The target was a DUF6894 domain-containing protein from an unclassified Sphingomonas.

Target sequence: MTIYFFNIIEGDEYISDLEGIDCSDLAAVQKAAIAGASGLIAEAMKKGEQDYRGRFEVADERGATVLSLAFACPITIKIIPPLAKES

Starting antibody Fv, numbered sequentially along each chain: VH: EVQLVESGGGLVKPGGSLRLSCAASGFRLFLIAMNWVRQAPGKGLEWVGRIRNFMNGSPTDYAAPVKGRFTISRDDSKNTLYLQMNSLKSEDTAVYYCTTMPSPIREDPLAGYWGQGTLVTVSS VL: QSVLTQPPSVSGAPGQRVTISCTGSSSNIGAGNFVYWYQQLPGTAPKLIIYGNNNRPSGVPDRFSASKSGPSASLAITGLQAEDEADYYCQSFDSSSNYGQVFGTGTKVTVL

All structures and changes in binding described here were computed, not measured.

## Mutant 1: heavy-chain Leu31Phe

Heavy-chain Leu31, in CDR-H1, rested against target Ile8 and Ile15. Relative to the starting design, Leu31Phe made the antibody a better predicted binder and became the baseline, the design on which further swaps were built. Phenylalanine kept both contacts and reached target Leu40, so its larger ring probably covered this hydrophobic patch more fully.

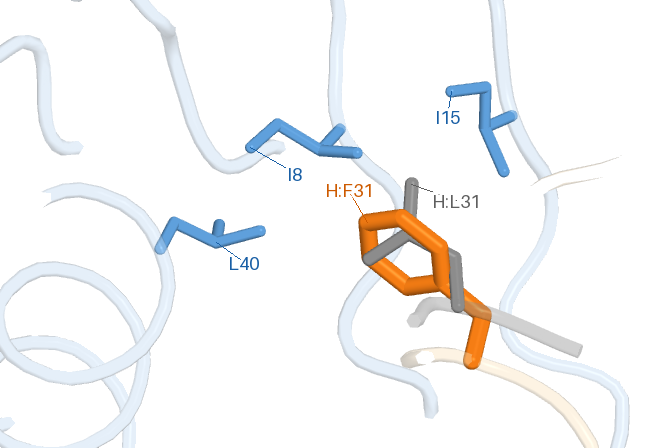
Heavy-chain Leu31Phe beside target Ile8, Ile15 and Leu40, with the old side chain gray, the new one orange and target residues blue. Here and below, any dashes link polar atoms that lie close in one sampled model; a bond that most other predictions lack is treated as absent in the text.

## Mutant 2: heavy-chain Arg28Lys + Asn56Arg + Arg106Ala + Asp108Val

Heavy-chain Arg28 formed salt bridges with target Glu10 and Glu43, while heavy-chain Asn56 hydrogen-bonded to the backbone of target Gly20. In CDR-H3, Arg106 contacted target Phe5 and Asp17, and Asp108 touched target Leu18.

The sequence containing these swaps was predicted to bind far more loosely and was dropped. It gave no reliable pose, leaving the cause unresolved.

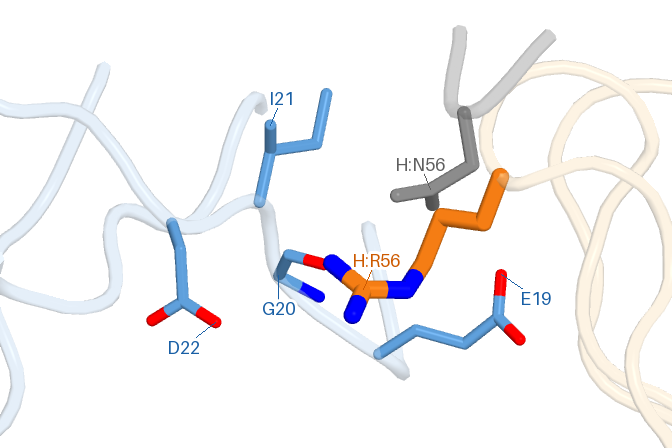
Heavy-chain Asn56Arg near target Glu19, Gly20, Ile21 and Asp22.

## Mutant 3: heavy-chain Ile32Tyr

Heavy-chain Ile32 only grazed target Leu18. The Ile32Tyr variant gained predicted affinity and became the baseline. Tyrosine settled against that leucine, and neighboring heavy-chain Ala33 gained a backbone hydrogen bond to target Glu19. The longer aromatic side chain seemed to close a gap.

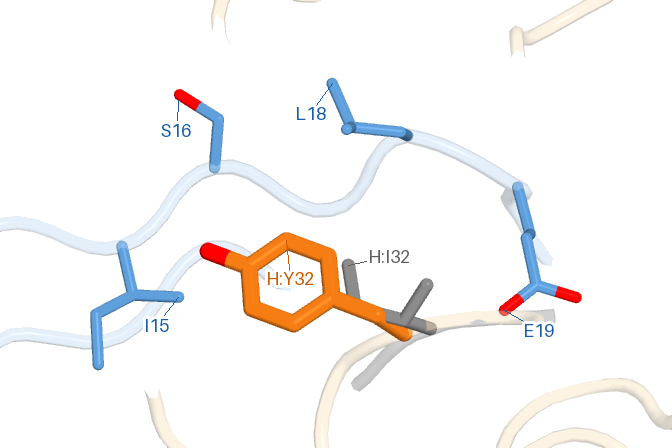
Heavy-chain Ile32Tyr with target Ile15, Ser16, Leu18 and Glu19.

## Mutant 4: heavy-chain Phe31Tyr + Asn56Tyr + Ala111Ser + light-chain Phe34Tyr

Heavy-chain Phe31 covered target Ile8, Ile15 and Leu40, and heavy-chain Asn56 bonded to the backbone of target Gly20. Heavy-chain Ala111 and light-chain Phe34 had no consistent target contact. Together, the swaps made the antibody a better predicted binder than the baseline, and all were carried forward.

Heavy-chain Tyr31 kept the hydrophobic contacts and added a hydrogen bond to target Glu10. Heavy-chain Tyr56 retained the backbone bond while lying along target Glu19, Gly20 and Ile21. Light-chain Tyr34 hydrogen-bonded to target Glu61, and heavy-chain Ser111 brushed target Leu18.

The pose also shifted: heavy-chain Tyr32 reached target Ile15, heavy-chain Phe54 reached target Ile8 and Gly36, and heavy-chain Phe30 left target Gly39 and Leu40. Tyrosine's ability to both pack and hydrogen-bond plausibly helped, but no single swap could be credited.

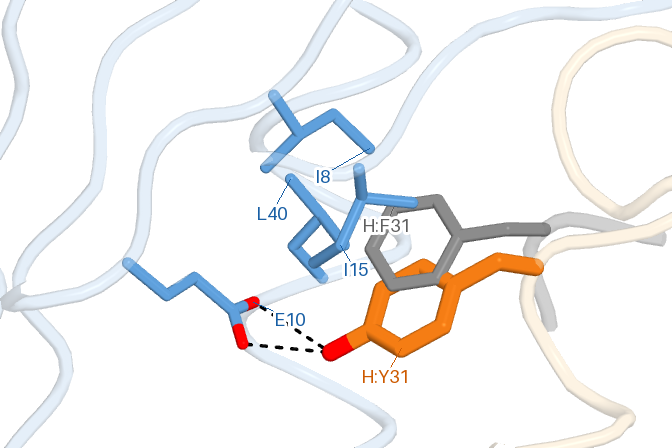
Heavy-chain Phe31Tyr with target Ile8, Glu10, Ile15 and Leu40.

## Mutant 5: light-chain Ser97Leu

Light-chain Ser97, in CDR-L3, made no lasting contact with the target. The sequence containing Ser97Leu was predicted to bind about as tightly, so the baseline stood. Leucine also found no partner, which probably explained the lack of effect.

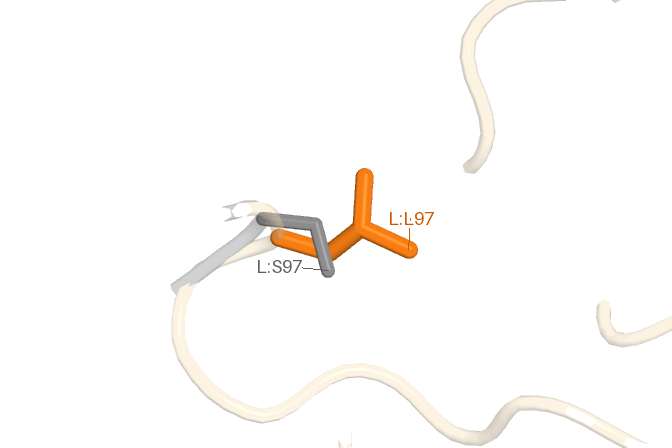
Light-chain Ser97Leu, with no target residue close enough to draw.

## Mutant 6: heavy-chain Tyr31Ile + Tyr56Asn + Arg106Ser + Ser111Asn

Heavy-chain Tyr31 engaged the hydrophobic patch and target Glu10, and heavy-chain Tyr56 lined target Glu19 through Ile21. In CDR-H3, Arg106 contacted target Tyr14 and Ser16, while Ser111 grazed target Leu18. This variant lost a great deal of predicted affinity and was discarded.

Heavy-chain Ile31 reached only target Ile15 and Asp17, and heavy-chain Asn56 made hydrogen bonds without the ring's packing. Heavy-chain Ser106 lay against target Leu18, which heavy-chain Asn111 only brushed. Reduced aromatic coverage was a likely contributor.

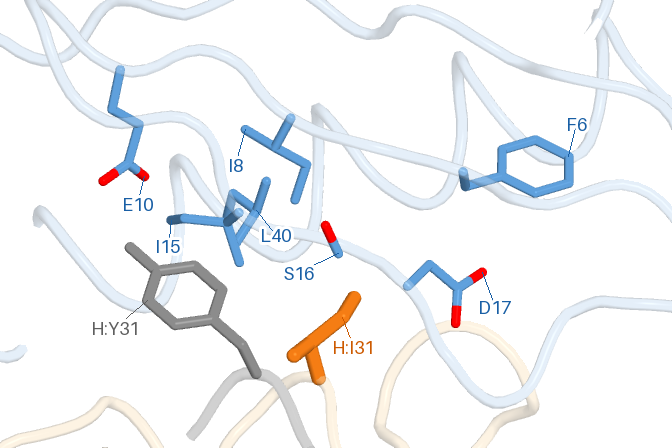
Heavy-chain Tyr31Ile amid target residues including Ile8, Glu10, Ile15, Asp17 and Leu40.

## Mutant 7: light-chain Gln101Met

Light-chain Gln101 had no stable partner on the target. Gln101Met left the antibody a roughly equivalent predicted binder and was not kept. Methionine likewise stayed out of contact, and a new hydrogen bond between heavy-chain Asn53 and target Glu19 brought no evident benefit.

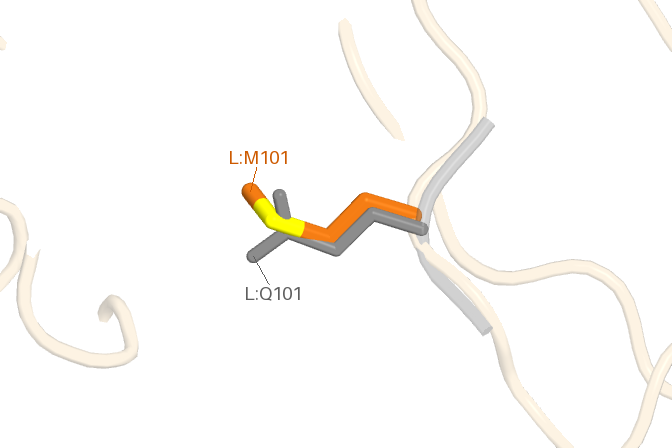
Light-chain Gln101Met, with no target residue near enough to show.

## Mutant 8: heavy-chain Ser58Gly

Heavy-chain Ser58 lay in CDR-H2 without consistently touching the target. The sequence containing Ser58Gly bound with essentially unchanged computed tightness, and serine stayed. Glycine made no regular contact either, suggesting that the serine hydroxyl contributed little.

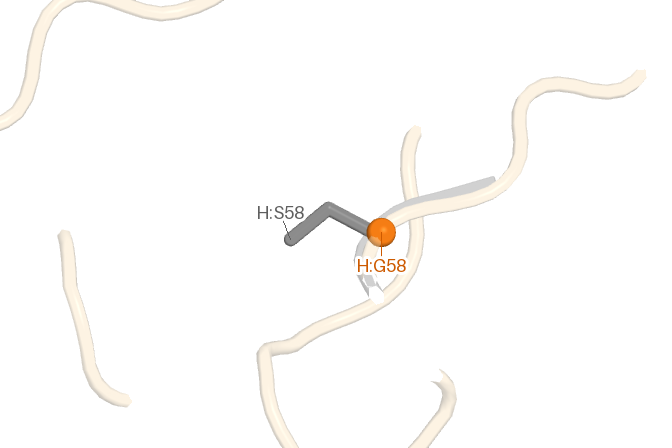
Heavy-chain Ser58Gly, with no target residue within drawing distance.

## Mutant 9: heavy-chain Tyr31Leu

Heavy-chain Tyr31 packed against target Ile8, Ile15 and Leu40 and hydrogen-bonded to target Glu10. The Tyr31Leu variant lost predicted affinity sharply and was set aside. Of those partners, leucine kept only Ile15. As in the first mutant, leucine seemed too small to span the patch, and it had no hydroxyl to offer the glutamate.

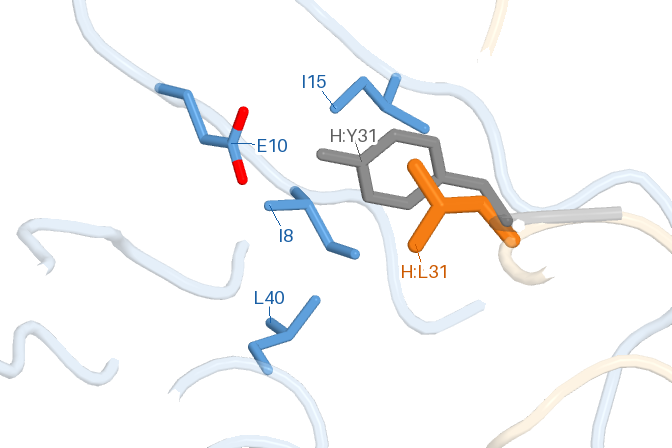
Heavy-chain Tyr31Leu with target Ile8, Glu10, Ile15 and Leu40.

## Mutant 10: heavy-chain Asp108Gln

Heavy-chain Asp108 hydrogen-bonded to target Ser16 and leaned on target Leu18. Asp108Gln made the antibody a poorer predicted binder than the baseline, which was retained. Glutamine kept the packing but lost the bond, and heavy-chain Arg106 let go of target Tyr14 and Ser16. The short carboxylate may have helped organize this part of CDR-H3.

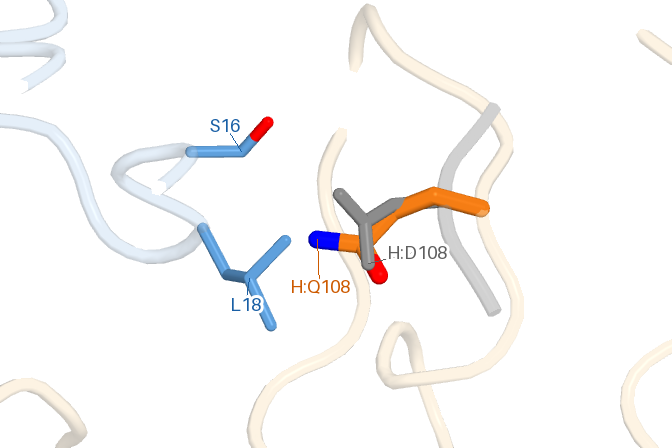
Heavy-chain Asp108Gln beside target Ser16 and Leu18.

## Mutant 11: heavy-chain Tyr32Val

Heavy-chain Tyr32 lay against target Ile15 and Leu18. The sequence containing Tyr32Val was predicted to bind much more loosely, so tyrosine stayed. Valine held no persistent target contact. Like the original isoleucine, this beta-branched residue probably lacked the necessary reach.

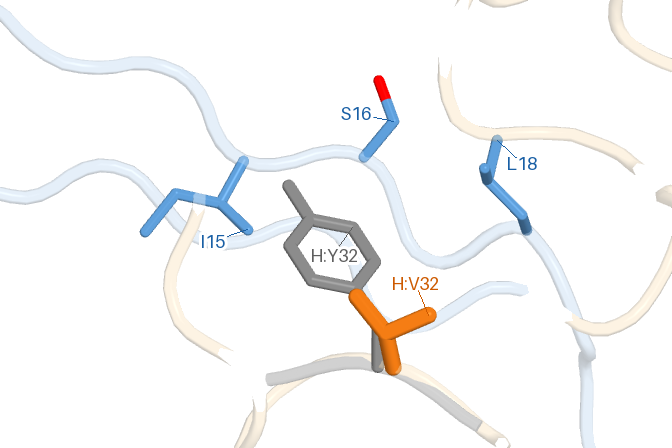
Heavy-chain Tyr32Val with target Ile15, Ser16 and Leu18.

## Mutant 12: heavy-chain Ala33Tyr

Heavy-chain Ala33 sat against target Glu19. The Ala33Tyr variant lost modelled affinity and was not adopted. Tyrosine still touched that glutamate and added a backbone hydrogen bond, but heavy-chain Arg52 lost its packing there, as did heavy-chain Tyr31 against target Glu10 and Leu40. The added bulk probably disturbed its neighbors.

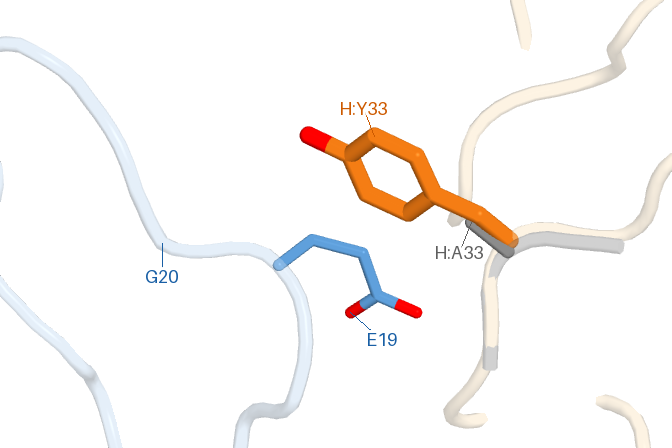
Heavy-chain Ala33Tyr beside target Glu19 and Gly20.

## Mutant 13: heavy-chain Tyr31Ile

Heavy-chain Tyr31 spanned target Ile8, Glu10, Ile15 and Leu40. On its own, Tyr31Ile made the antibody a far poorer predicted binder, and the baseline held. No dependable pose emerged, so new contacts could not be read, but the outcome fitted a preference for tyrosine over smaller aliphatic residues here.

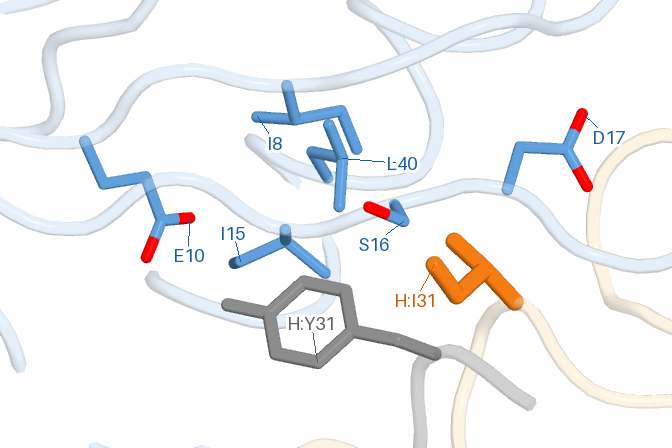
Heavy-chain Tyr31Ile with target residues including Ile8, Glu10, Ile15 and Leu40.

## Mutant 14: heavy-chain Phe30Tyr + Tyr31Trp + Tyr56Asn + light-chain Tyr34Ser

On the heavy chain, Phe30 touched target Glu43, Tyr31 held the patch and target Glu10, and Tyr56 lined the loop around target Gly20. Light-chain Tyr34 bonded to target Glu61. The sequence containing these swaps was predicted to bind far more loosely and was dropped.

Heavy-chain Trp31 still covered the patch, but the bonds to target Glu10 and Glu61 vanished. Heavy-chain Asn56 kept only its bond to the target backbone, and heavy-chain Tyr30 skimmed target Leu40. An aromatic ring on the patch was apparently insufficient, although the swaps' effects could not be separated.

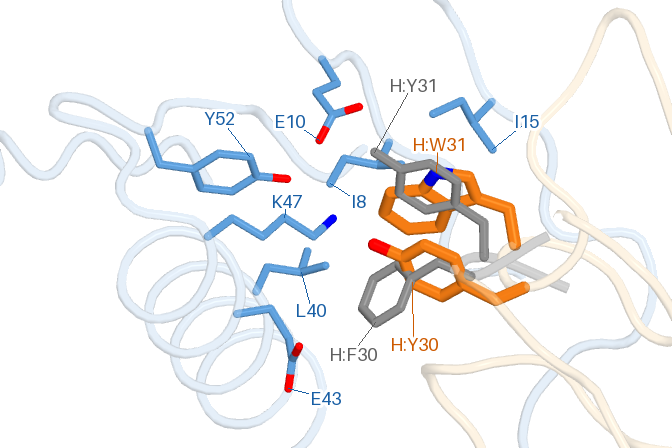
Heavy-chain Phe30Tyr + Tyr31Trp with target residues including Ile8, Glu10, Ile15, Leu40 and Glu43.

## Mutant 15: heavy-chain Phe30Arg + Tyr32Ile + Ile105Val + Ser111Leu

In CDR-H1, Phe30 touched target Glu43, and Tyr32 met target Ile15 and Leu18. In CDR-H3, Ile105 contacted target Phe5 and Glu61, and Ser111 grazed target Leu18. This variant suffered a large loss of predicted affinity and was discarded. Its pose was too uncertain to interpret, though undoing the favorable heavy-chain Ile32Tyr swap plausibly contributed.

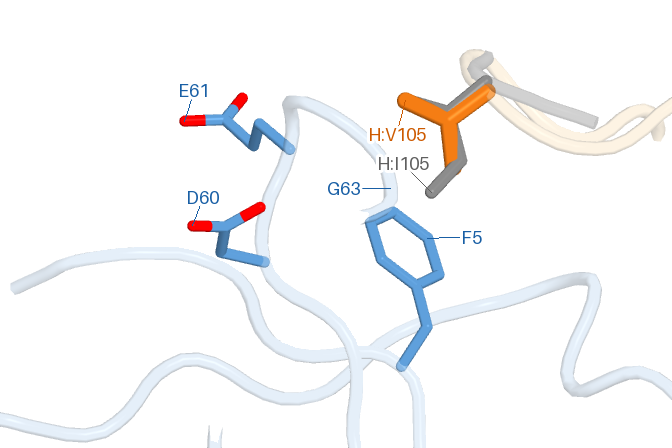
Heavy-chain Ile105Val, laid onto the baseline's pose, with target Phe5, Asp60, Glu61 and Gly63.

## Mutant 16: heavy-chain Tyr32Gln + Arg52Lys + Asp108Glu + Leu110Tyr

Heavy-chain Tyr32 packed against target Ile15 and Leu18, and heavy-chain Arg52 formed a salt bridge with target Glu19. In CDR-H3, Asp108 contacted target Ser16 and Leu18, while Leu110 brushed the latter. The swaps made the antibody a poorer predicted binder than the baseline and were not kept.

Heavy-chain Lys52 preserved the salt bridge, and heavy-chain Glu108 the hydrogen bond to target Ser16. Heavy-chain Gln32 and Tyr110 both bonded to that serine's backbone and touched target Leu18. These additions may not have offset the lost ring against target Ile15, but the contacts gave no clear explanation.

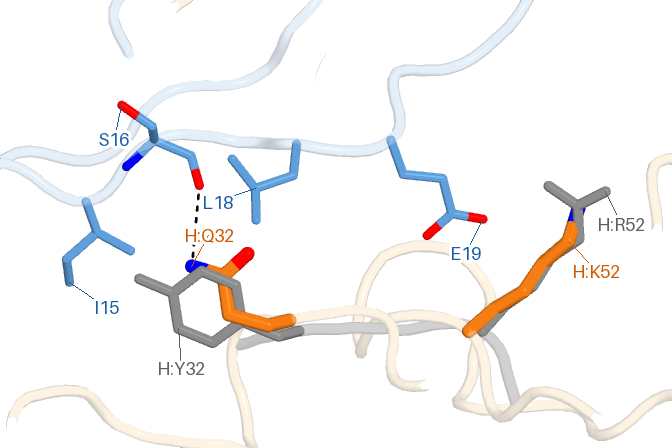
Heavy-chain Tyr32Gln + Arg52Lys with target Ile15, Ser16, Leu18 and Glu19.

## What the predictions favored

The best design was mutant 4, predicted to bind far better than the start, with a confidently modelled interface. It carried heavy-chain Leu31Tyr + Ile32Tyr + Asn56Tyr + Ala111Ser and light-chain Phe34Tyr.

Final sequence: VH: EVQLVESGGGLVKPGGSLRLSCAASGFRLFYYAMNWVRQAPGKGLEWVGRIRNFMYGSPTDYAAPVKGRFTISRDDSKNTLYLQMNSLKSEDTAVYYCTTMPSPIREDPLSGYWGQGTLVTVSS VL: QSVLTQPPSVSGAPGQRVTISCTGSSSNIGAGNYVYWYQQLPGTAPKLIIYGNNNRPSGVPDRFSASKSGPSASLAITGLQAEDEADYYCQSFDSSSNYGQVFGTGTKVTVL

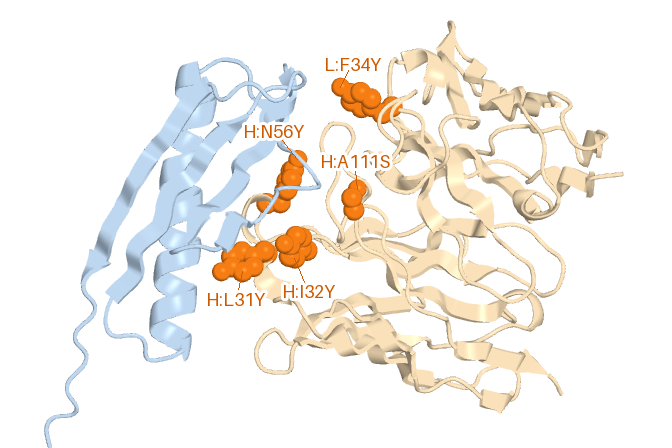
The final complex, with the target pale blue, the binder pale orange and side chains that differ from the start as orange spheres.

The predictions most clearly favored aromatic residues at heavy-chain positions 31 and 32. Tyrosine at the first covered target Ile8, Ile15 and Leu40 while bonding to target Glu10, and at the second it spanned target Ile15 and Leu18. They also preferred alanine to tyrosine at heavy-chain 33, and aspartate to glutamine at heavy-chain 108, beside target Ser16. Heavy-chain Tyr56 and light-chain Tyr34 added plausible contacts, but were only tested alongside other swaps.

The modelled interface also rested on a positive charge at heavy-chain 52 facing target Glu19, and on hydrophobic packing by heavy-chain Phe54, Met55 and Ile105. The changes to avoid were smaller aliphatic residues at heavy-chain 31 or 32, bulk at heavy-chain 33 and, probably, removal of the carboxylate at heavy-chain 108. Single swaps that stayed out of contact with the target offered no predicted gain.